A nanobody on a DUF4468 domain protein: predicted effects of sequence changes at the interface

The target is a DUF4468 domain-containing protein from Chitinophagaceae, and the binder is a nanobody of 126 residues. The structures and binding effects described here all come from computation; none has been measured. Residues are numbered sequentially along each chain.

Target sequence: MRYLFLLAALLPFTVSFSQDVTLTKGETVNYLKKKLNEINGEYTVRIGAATSLDDKYVANPYLYFNESIITFSYSLYFRPYSTTSLPSLFCGYSFTFNPMYIDTIYAPSTGSGLMSVWLKRGNGKYVCTCSQYYPQFNKNESTSLISWPVPINDPDYANKIRKALLHLRDLLKAEDDPFGG

Starting nanobody sequence: QVQLVESGGGLVQAGGSLRLSCAASGRTSSINAMGWFRQAQGKEREFVATIFKKYGETYYTNSVKGRFTISRDDATNTVYLQMNSLKPEDTAIYYCAAASGPDAAFYFFDESYDYWGQGTQVTVSS

Predicted starting complex, target first:
Amino acid sequence: MRYLFLLAALLPFTVSFSQDVTLTKGETVNYLKKKLNEINGEYTVRIGAATSLDDKYVANPYLYFNESIITFSYSLYFRPYSTTSLPSLFCGYSFTFNPMYIDTIYAPSTGSGLMSVWLKRGNGKYVCTCSQYYPQFNKNESTSLISWPVPINDPDYANKIRKALLHLRDLLKAEDDPFGG
Amino acid sequence: QVQLVESGGGLVQAGGSLRLSCAASGRTSSINAMGWFRQAQGKEREFVATIFKKYGETYYTNSVKGRFTISRDDATNTVYLQMNSLKPEDTAIYYCAAASGPDAAFYFFDESYDYWGQGTQVTVSS
Repeated sequence: MRYLFLLAALLPFTVSFSQDVTLTKGETVNYLKKKLNEINGEYTVRIGAATSLDDKYVANPYLYFNESIITFSYSLYFRPYSTTSLPSLFCGYSFTFNPMYIDTIYAPSTGSGLMSVWLKRGNGKYVCTCSQYYPQFNKNESTSLISWPVPINDPDYANKIRKALLHLRDLLKAEDDPFGG
Repeated sequence: QVQLVESGGGLVQAGGSLRLSCAASGRTSSINAMGWFRQAQGKEREFVATIFKKYGETYYTNSVKGRFTISRDDATNTVYLQMNSLKPEDTAIYYCAAASGPDAAFYFFDESYDYWGQGTQVTVSS
């Protein structure tokens, strides 16, 4: 791939060599898995109106894809107080959805490590299993919102996830309605 | 740049109902979610309910699900919390909150919200 772009630079005319690498469904899913593995242990910093930072980090991210369905999961842990402290679990999150129903993806706001993936109404499943200290956050319900963790202050990473998810959406839409617009 | 004003708090007997209102003013076009938090004396502020501009999607803390209903009037940028079957445990100061960013993906954390009202007291007597 990269060597092909170098060869294209030798052509005698301006050709828009595509910034659009057309990946298959499988290649796009593998890209998402690779990017997801990069965030294991990455911190998500949240800045509250009450002036305290509440650092949590992502652990055990996992993505499974079966034909048209993503199962996407990860856990959030509190930052350990010291190198000898065990990390404490906040919550484990699992989302099940068909990327064909992705409507809009919003970039995270400043200081947030969460990208919002909105589905057409009600087309996702959300399971949250939290530590015994946070049982009020346990959930098992339909959702329109997938909370996708990204590294803090890395908009290139978030944009690459967004592009890959939208590409997968478009591939699945084309398979479902090959004559549609 | 956004101001939130709550109203509708008060004293009510257990089993009763109250309706809280939160009017947003200022640069409200950037608000993507509005919600309610509450703080009982001596406790941390906790999430109650949120409504997103997108699809009118609503989320509730488990202890109020089925009893409380959040709603929004898009024309006036006003959010309501209808609280039914009130319990003494619902006694708290209720705060309106708004998120201007599109990424309130963790809607149950107060850190996700950029703007806050002054609070309105709800007291539920036995």

The starting design lies across a surface built largely of target strands, using CDR2, CDR3 and a few framework residues. In CDR2, F52 rests on target W118, K54 forms a salt bridge with target D103, and Y55 hydrogen-bonds to the same aspartate while lying against K120 and R121. Y59 hydrogen-bonds to target T143. In the framework, N62 hydrogen-bonds to K139 and to the backbone of Q136 and N138, while K65 pairs with target E141. CDR3 supplies most of the aromatic surface: F106 sits among target L76, Y93, L114 and S147, F108 meets F90 and F137, and F109 lies against K56 and F90. This design is the first parent sequence.

The first variant carries F106G and S112D, both in CDR3. F106 fills the space beside target L76, Y93, L114 and S147, whereas S112 has no steady target contact. Predicted binding is strongly reduced, and the parent sequence is kept. The model finds no reliable placement for the variant, so no new contacts can be read. Loss of the large phenylalanine surface is a likely contributor, though the two changes are not separated.

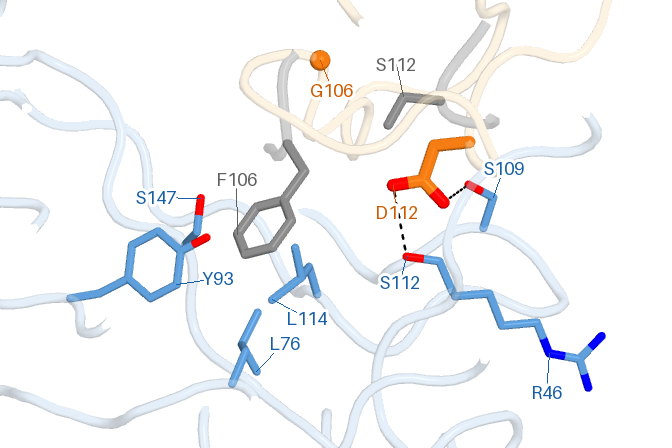
F106G and S112D in close-up, with the old side chains gray, the new ones orange and target residues including R46, L76, Y93 and L114 blue. In every panel, a dashed line is a polar contact in that particular model; the text goes by what most predictions agree on, which may be fewer bonds.

The next variant combines A104L, Y107T and S112D in CDR3. A104 only grazes target S116 and L145, Y107 lies at the edge of Y126, K139 and E141, and S112 remains without a steady partner. The predicted effect is positive, and all three changes enter the parent sequence. The backbone of L104 now hydrogen-bonds to S116, T107 lightly meets L114, and D112 forms a salt bridge with target R46. F106 gives up its contacts with L76 and L114 but gains a backbone hydrogen bond to S147. The new pairing of opposite charges at D112 probably helps, although the three changes cannot be ranked.

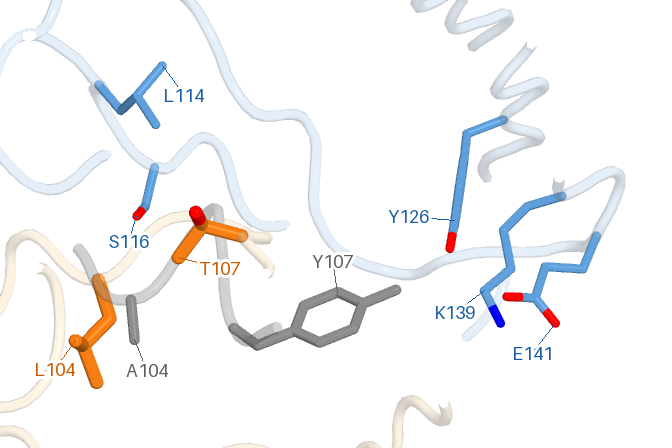
A104L and Y107T in close-up, with target L114, S116, Y126, K139 and E141.

Y55H and D112I are tested together. Y55, in CDR2, hydrogen-bonds to target D103, to the backbone of L119 and, through its own backbone, to R121; it also lies against W118, K120, R121 and S144. D112 holds the salt bridge with R46. This pair is predicted to weaken binding greatly, so the parent sequence is unchanged. No dependable placement emerges. Isoleucine cannot keep the charge pairing, and histidine is smaller than tyrosine; either loss could contribute.

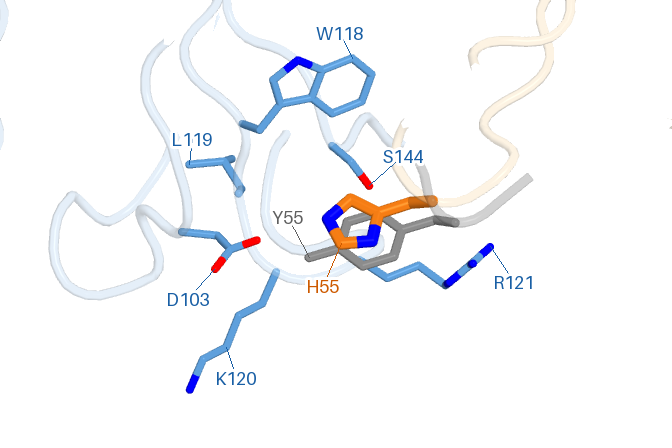
Y55H in close-up, with target D103, W118, L119, K120, R121 and S144.

F52L is a single change in CDR2, at the phenylalanine that rests on target W118. It is expected to hurt binding severely, and the phenylalanine stays. The leucine variant has no placement that can be trusted. Since this is the only change, the loss belongs to position 52; a likely reason is that leucine lacks the flat aromatic face that phenylalanine offers to tryptophan.

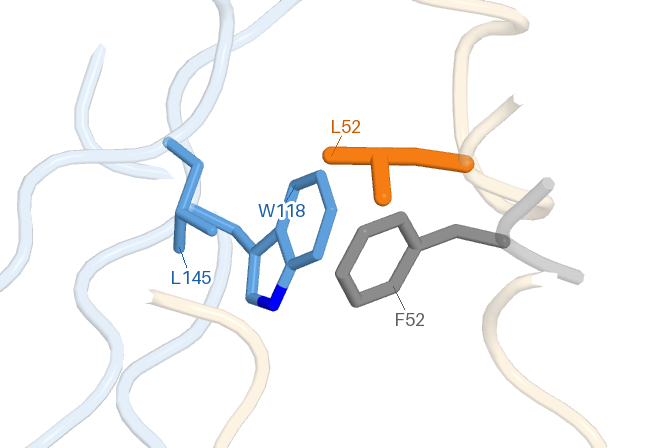
F52L in close-up, with target W118 and L145.

Another variant brings together Y55S, D103G and F109L. Y55 has the broad set of contacts already described. The binder's D103 touches target P108 and S109, hydrogen-bonds to both the side chain and backbone of S109, and uses its own backbone to reach S116. F109 lies against K56 and F90. Predicted binding drops sharply, and none of the three changes is carried forward. The modelled placement is again unreliable. Serine and glycine together remove much side-chain surface and hydrogen bonding, which may explain the fall, but no single change can be blamed.

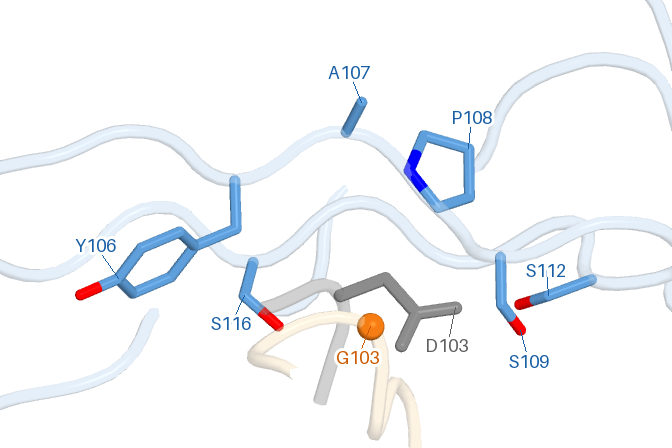
D103G in close-up, with the variant laid onto the earlier design's pose and target Y106, P108, S109, S112 and S116 among the residues drawn.

F52S and D112L come next as a pair. F52 still covers target W118, and D112 still pairs with R46. The predicted effect is strongly negative, leaving the parent sequence as it was. No reliable set of contacts replaces the old one. Serine offers no aromatic surface and leucine no charge, so both changes plausibly cost something; their shares remain unknown.

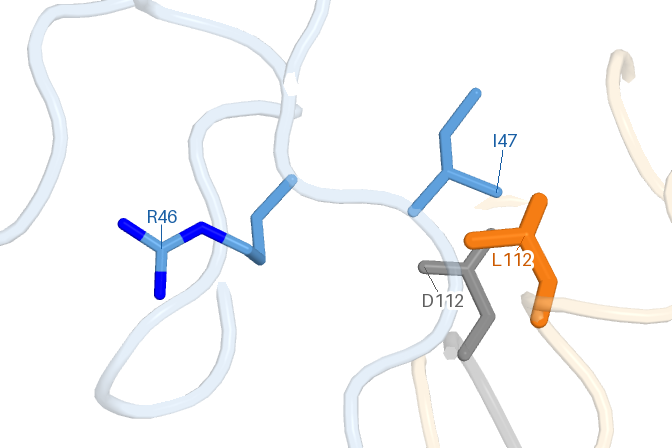
D112L in close-up, with target R46 and I47.

In the variant with Y59A and T107S, the first change falls in CDR2 and the second in CDR3. Y59 hydrogen-bonds to target T143, while T107 has only a light contact with L114. Binding is predicted to be much weaker, and both original residues are retained. The model gives no dependable new placement. Alanine cannot make the tyrosine's side-chain hydrogen bond, a plausible cause, but the serine change is not isolated.

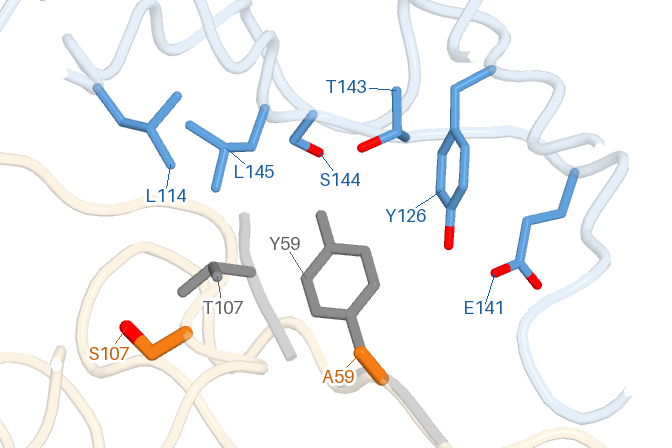
Y59A and T107S in close-up, with the variant laid onto the earlier design's pose and target L114, Y126, E141 and T143 among the residues drawn.

D103L and F109L are now combined in CDR3. The binder's D103 has its contacts with target P108, S109 and S116, and F109 lies against K56 and F90. Together the changes are predicted to strengthen binding, and both join the parent sequence. The nanobody shifts on the target. L103 comes near L114, L145 and S147, while L109 settles against F90 and F137. K54 gains a hydrogen bond to T104, and P102 meets S112 and L114, although N62 loses its contacts with P135 and Q136. Two nonpolar side chains beside largely nonpolar neighbors offer a reasonable explanation, without showing which leucine matters more.

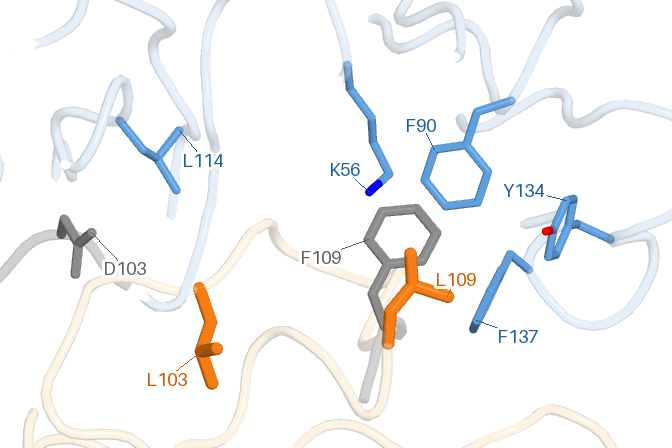
D103L and F109L in close-up, with the old binder laid onto the new pose and target K56, F90, L114, Y134 and F137.

The shifted pose is the background for L103I, F106S and T107I. L103 lies near L114, L145 and S147. F106 now sits against Y126, K139, E141 and T143, and T107 touches F90, Y93 and F137 while hydrogen-bonding to Y93. Predicted binding is strongly reduced, so the parent sequence does not change. I103 keeps the same light contacts, but S106 retains only Y126. I107 adds contacts with C91 and C128 yet loses the hydrogen bond to Y93, and the backbone bond from A105 to Y126 also disappears. Replacing polar threonine with isoleucine may be part of the cost, but the effects are mixed.

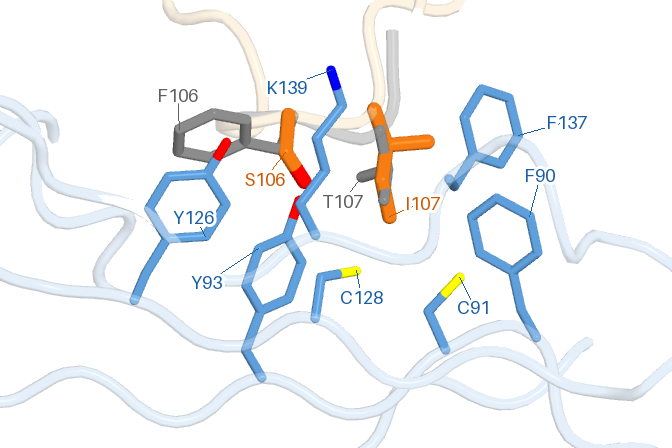
T107I and F106S in close-up, with target F90, Y93, Y126, F137 and K139 among the residues drawn.

F108L is tested alone. In the current pose, F108 has only a slight contact with target F137. The change is predicted to weaken binding, and phenylalanine remains. L108 makes the same slight contact, so position 108 itself does not explain the result. Around it, L104 loses Y93, F106 loses E141, and E111 loses a salt bridge with K56. The smaller leucine may support the rest of CDR3 less well.

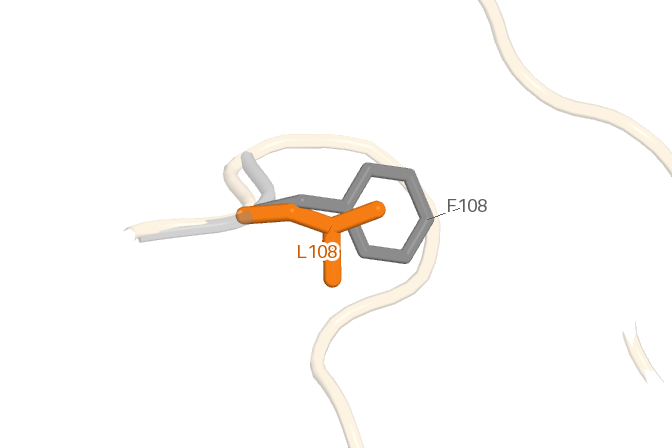
F108L in close-up, where no target residue is close enough to be drawn.

Y55R and L109I form the following variant. Y55 still joins target D103, L119 and R121 by hydrogen bonds and touches W118 and S144, while L109 rests on F90 and F137. Predicted binding falls steeply, and the parent sequence stands. No trustworthy placement is found. Arginine could in principle pair with target D103, but it lacks tyrosine's aromatic ring and would bring positive charge near R121; the contribution of L109I is unresolved.

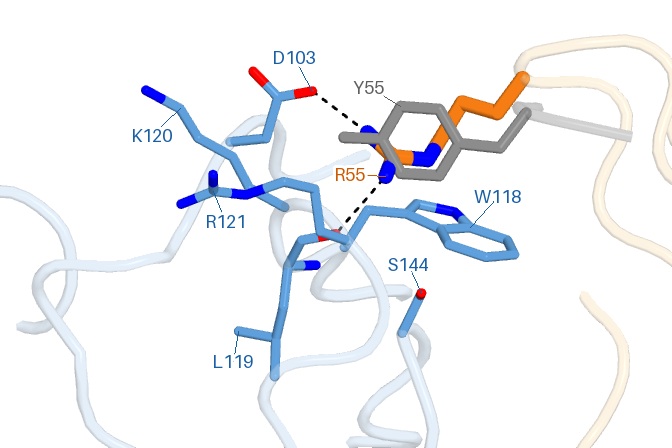
Y55R in close-up, with target D103, W118, L119, K120, R121 and S144.

S100T and D110P alter two CDR3 positions with no steady target contact. This variant is expected to help binding, and both changes are carried forward. Neither T100 nor P110 gains a steady contact, and the salt bridge between E111 and target K56 is lost. The contacts therefore do not explain the improvement. Proline restricts backbone motion, so a steadier loop is possible, but this remains a guess.

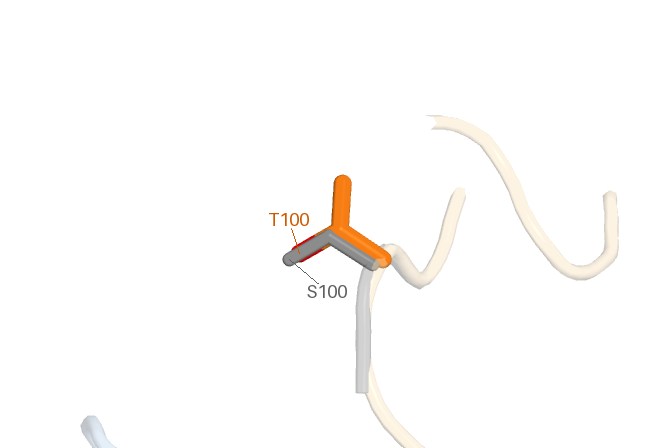
S100T in close-up, where no target residue is close enough to be drawn.

F106G returns as a single change in this altered background. F106 now lies against target Y126, K139, E141 and T143, not in its original surroundings. Predicted binding is improved, and glycine becomes part of the parent sequence. G106 only skims Y126 and F137. Meanwhile E57 meets S144, Y59 meets Y126 and L109 meets Y134, although A105 loses its backbone hydrogen bond to Y126. Removing the bulky ring may give these neighbors room to settle closer.

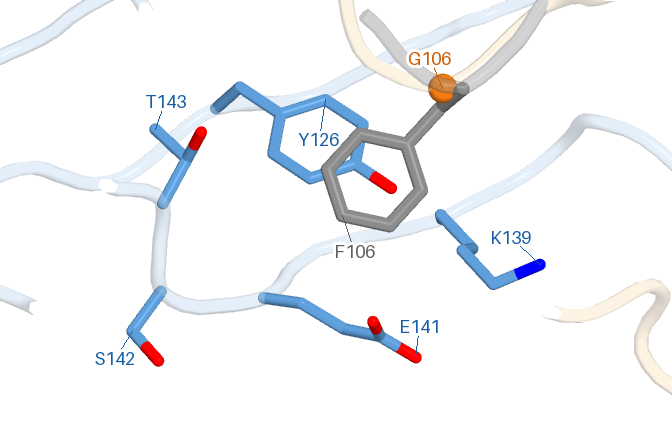
F106G in close-up, with target Y126, K139, E141, S142 and T143.

Y59H and G106I are then combined. Y59 lies against target Y126 and hydrogen-bonds to T143; G106 has only its light contacts with Y126 and F137. The pair is predicted to weaken binding by a large margin, and neither change is kept. H59 hydrogen-bonds to E141 instead, while I106 reaches Y93, F95, L114 and S147 and adds a backbone hydrogen bond to Y93. Elsewhere, K54 loses its bond to T104, and P102 exchanges S112 and L114 for S109. The larger side chain at 106 may disturb the established fit, despite its added contacts.

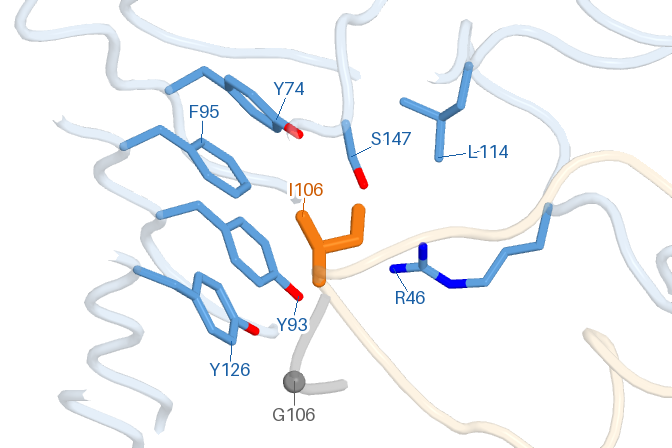
G106I in close-up, with the old binder laid onto the new pose and target Y93, F95, L114, Y126 and S147 among the residues drawn.

L103I now stands alone. L103 is lightly placed beside target L114, L145 and S147. Predicted binding is reduced, and leucine is retained. The backbone of I103 gains a hydrogen bond to S147, but L109 loses its contact with Y134. The contacts give no complete account of the loss; isoleucine's different branching may simply fit this part of the loop less well.

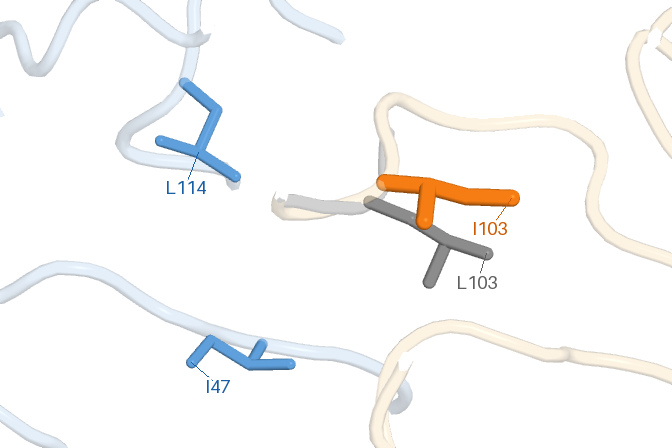
L103I in close-up, with target I47 and L114.

Y55E, L103M and L104V are introduced together. Y55 retains its wide contact area and hydrogen bonds, L103 sits near L114, L145 and S147, and L104 lies against I47, L76, Y93 and L114. The predicted effect is negative, so the parent sequence remains in place. E55 brings a negative charge close to target D103. M103 keeps the earlier light contacts, while V104 loses L76 and gains S147. Repulsion between the two acids is a likely cost, although the three changes are not separated.

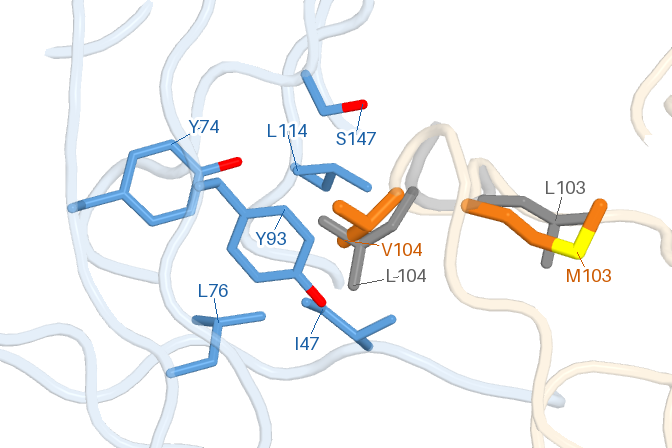
L104V and L103M in close-up, with target I47, L76, Y93, L114 and S147 among the residues drawn.

The best design overall is the parent sequence that gained F106G. It differs from the start by S100T, D103L, A104L, F106G, Y107T, F109L, D110P and S112D, all in CDR3, and its predicted improvement over the start is large.

Final nanobody sequence: QVQLVESGGGLVQAGGSLRLSCAASGRTSSINAMGWFRQAQGKEREFVATIFKKYGETYYTNSVKGRFTISRDDATNTVYLQMNSLKPEDTAIYYCAAATGPLLAGTFLPEDYDYWGQGTQVTVSS

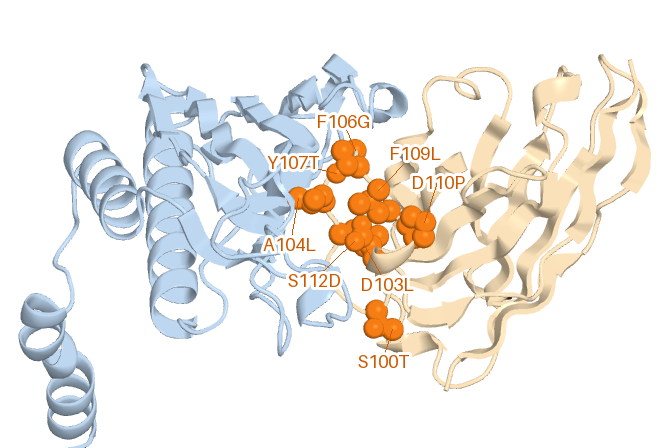
The whole final complex, with the target pale blue, the binder pale orange and the side chains that differ from the start shown as orange spheres.

For this target, the predictions favor an aromatic CDR2 anchor. Phenylalanine at 52 suits W118, and the single change to leucine is strongly unfavorable. Tyrosine at 55 combines ring contacts with hydrogen bonds; histidine, serine, arginine and glutamate all accompany losses there, though always alongside other changes. Tyrosine at 59 also looks worth keeping, with the same doubt. K54 and K65 supply positive charge opposite target D103 and E141, and N62 adds hydrogen bonds near K139, but these three positions are untested.

In CDR3, the predictions favor leucine at 103, 104 and 109, near nonpolar and aromatic target residues. Only at 103 is a replacement, isoleucine, shown to be unfavorable by itself. Phenylalanine at 108 is preferred to leucine despite its slight target contact. Threonine at 107 can combine nonpolar contact with a hydrogen bond to Y93. At 106, the surroundings decide: glycine helps in the later pose, so bulk should not be added there merely to gain contacts. Aspartate at 112 is favored in company, first pairing with R46 and finally lying near I47. Acidic side chains near target D103 or D54 are best avoided; E111 still lies close to D54, an untested weakness in the final design.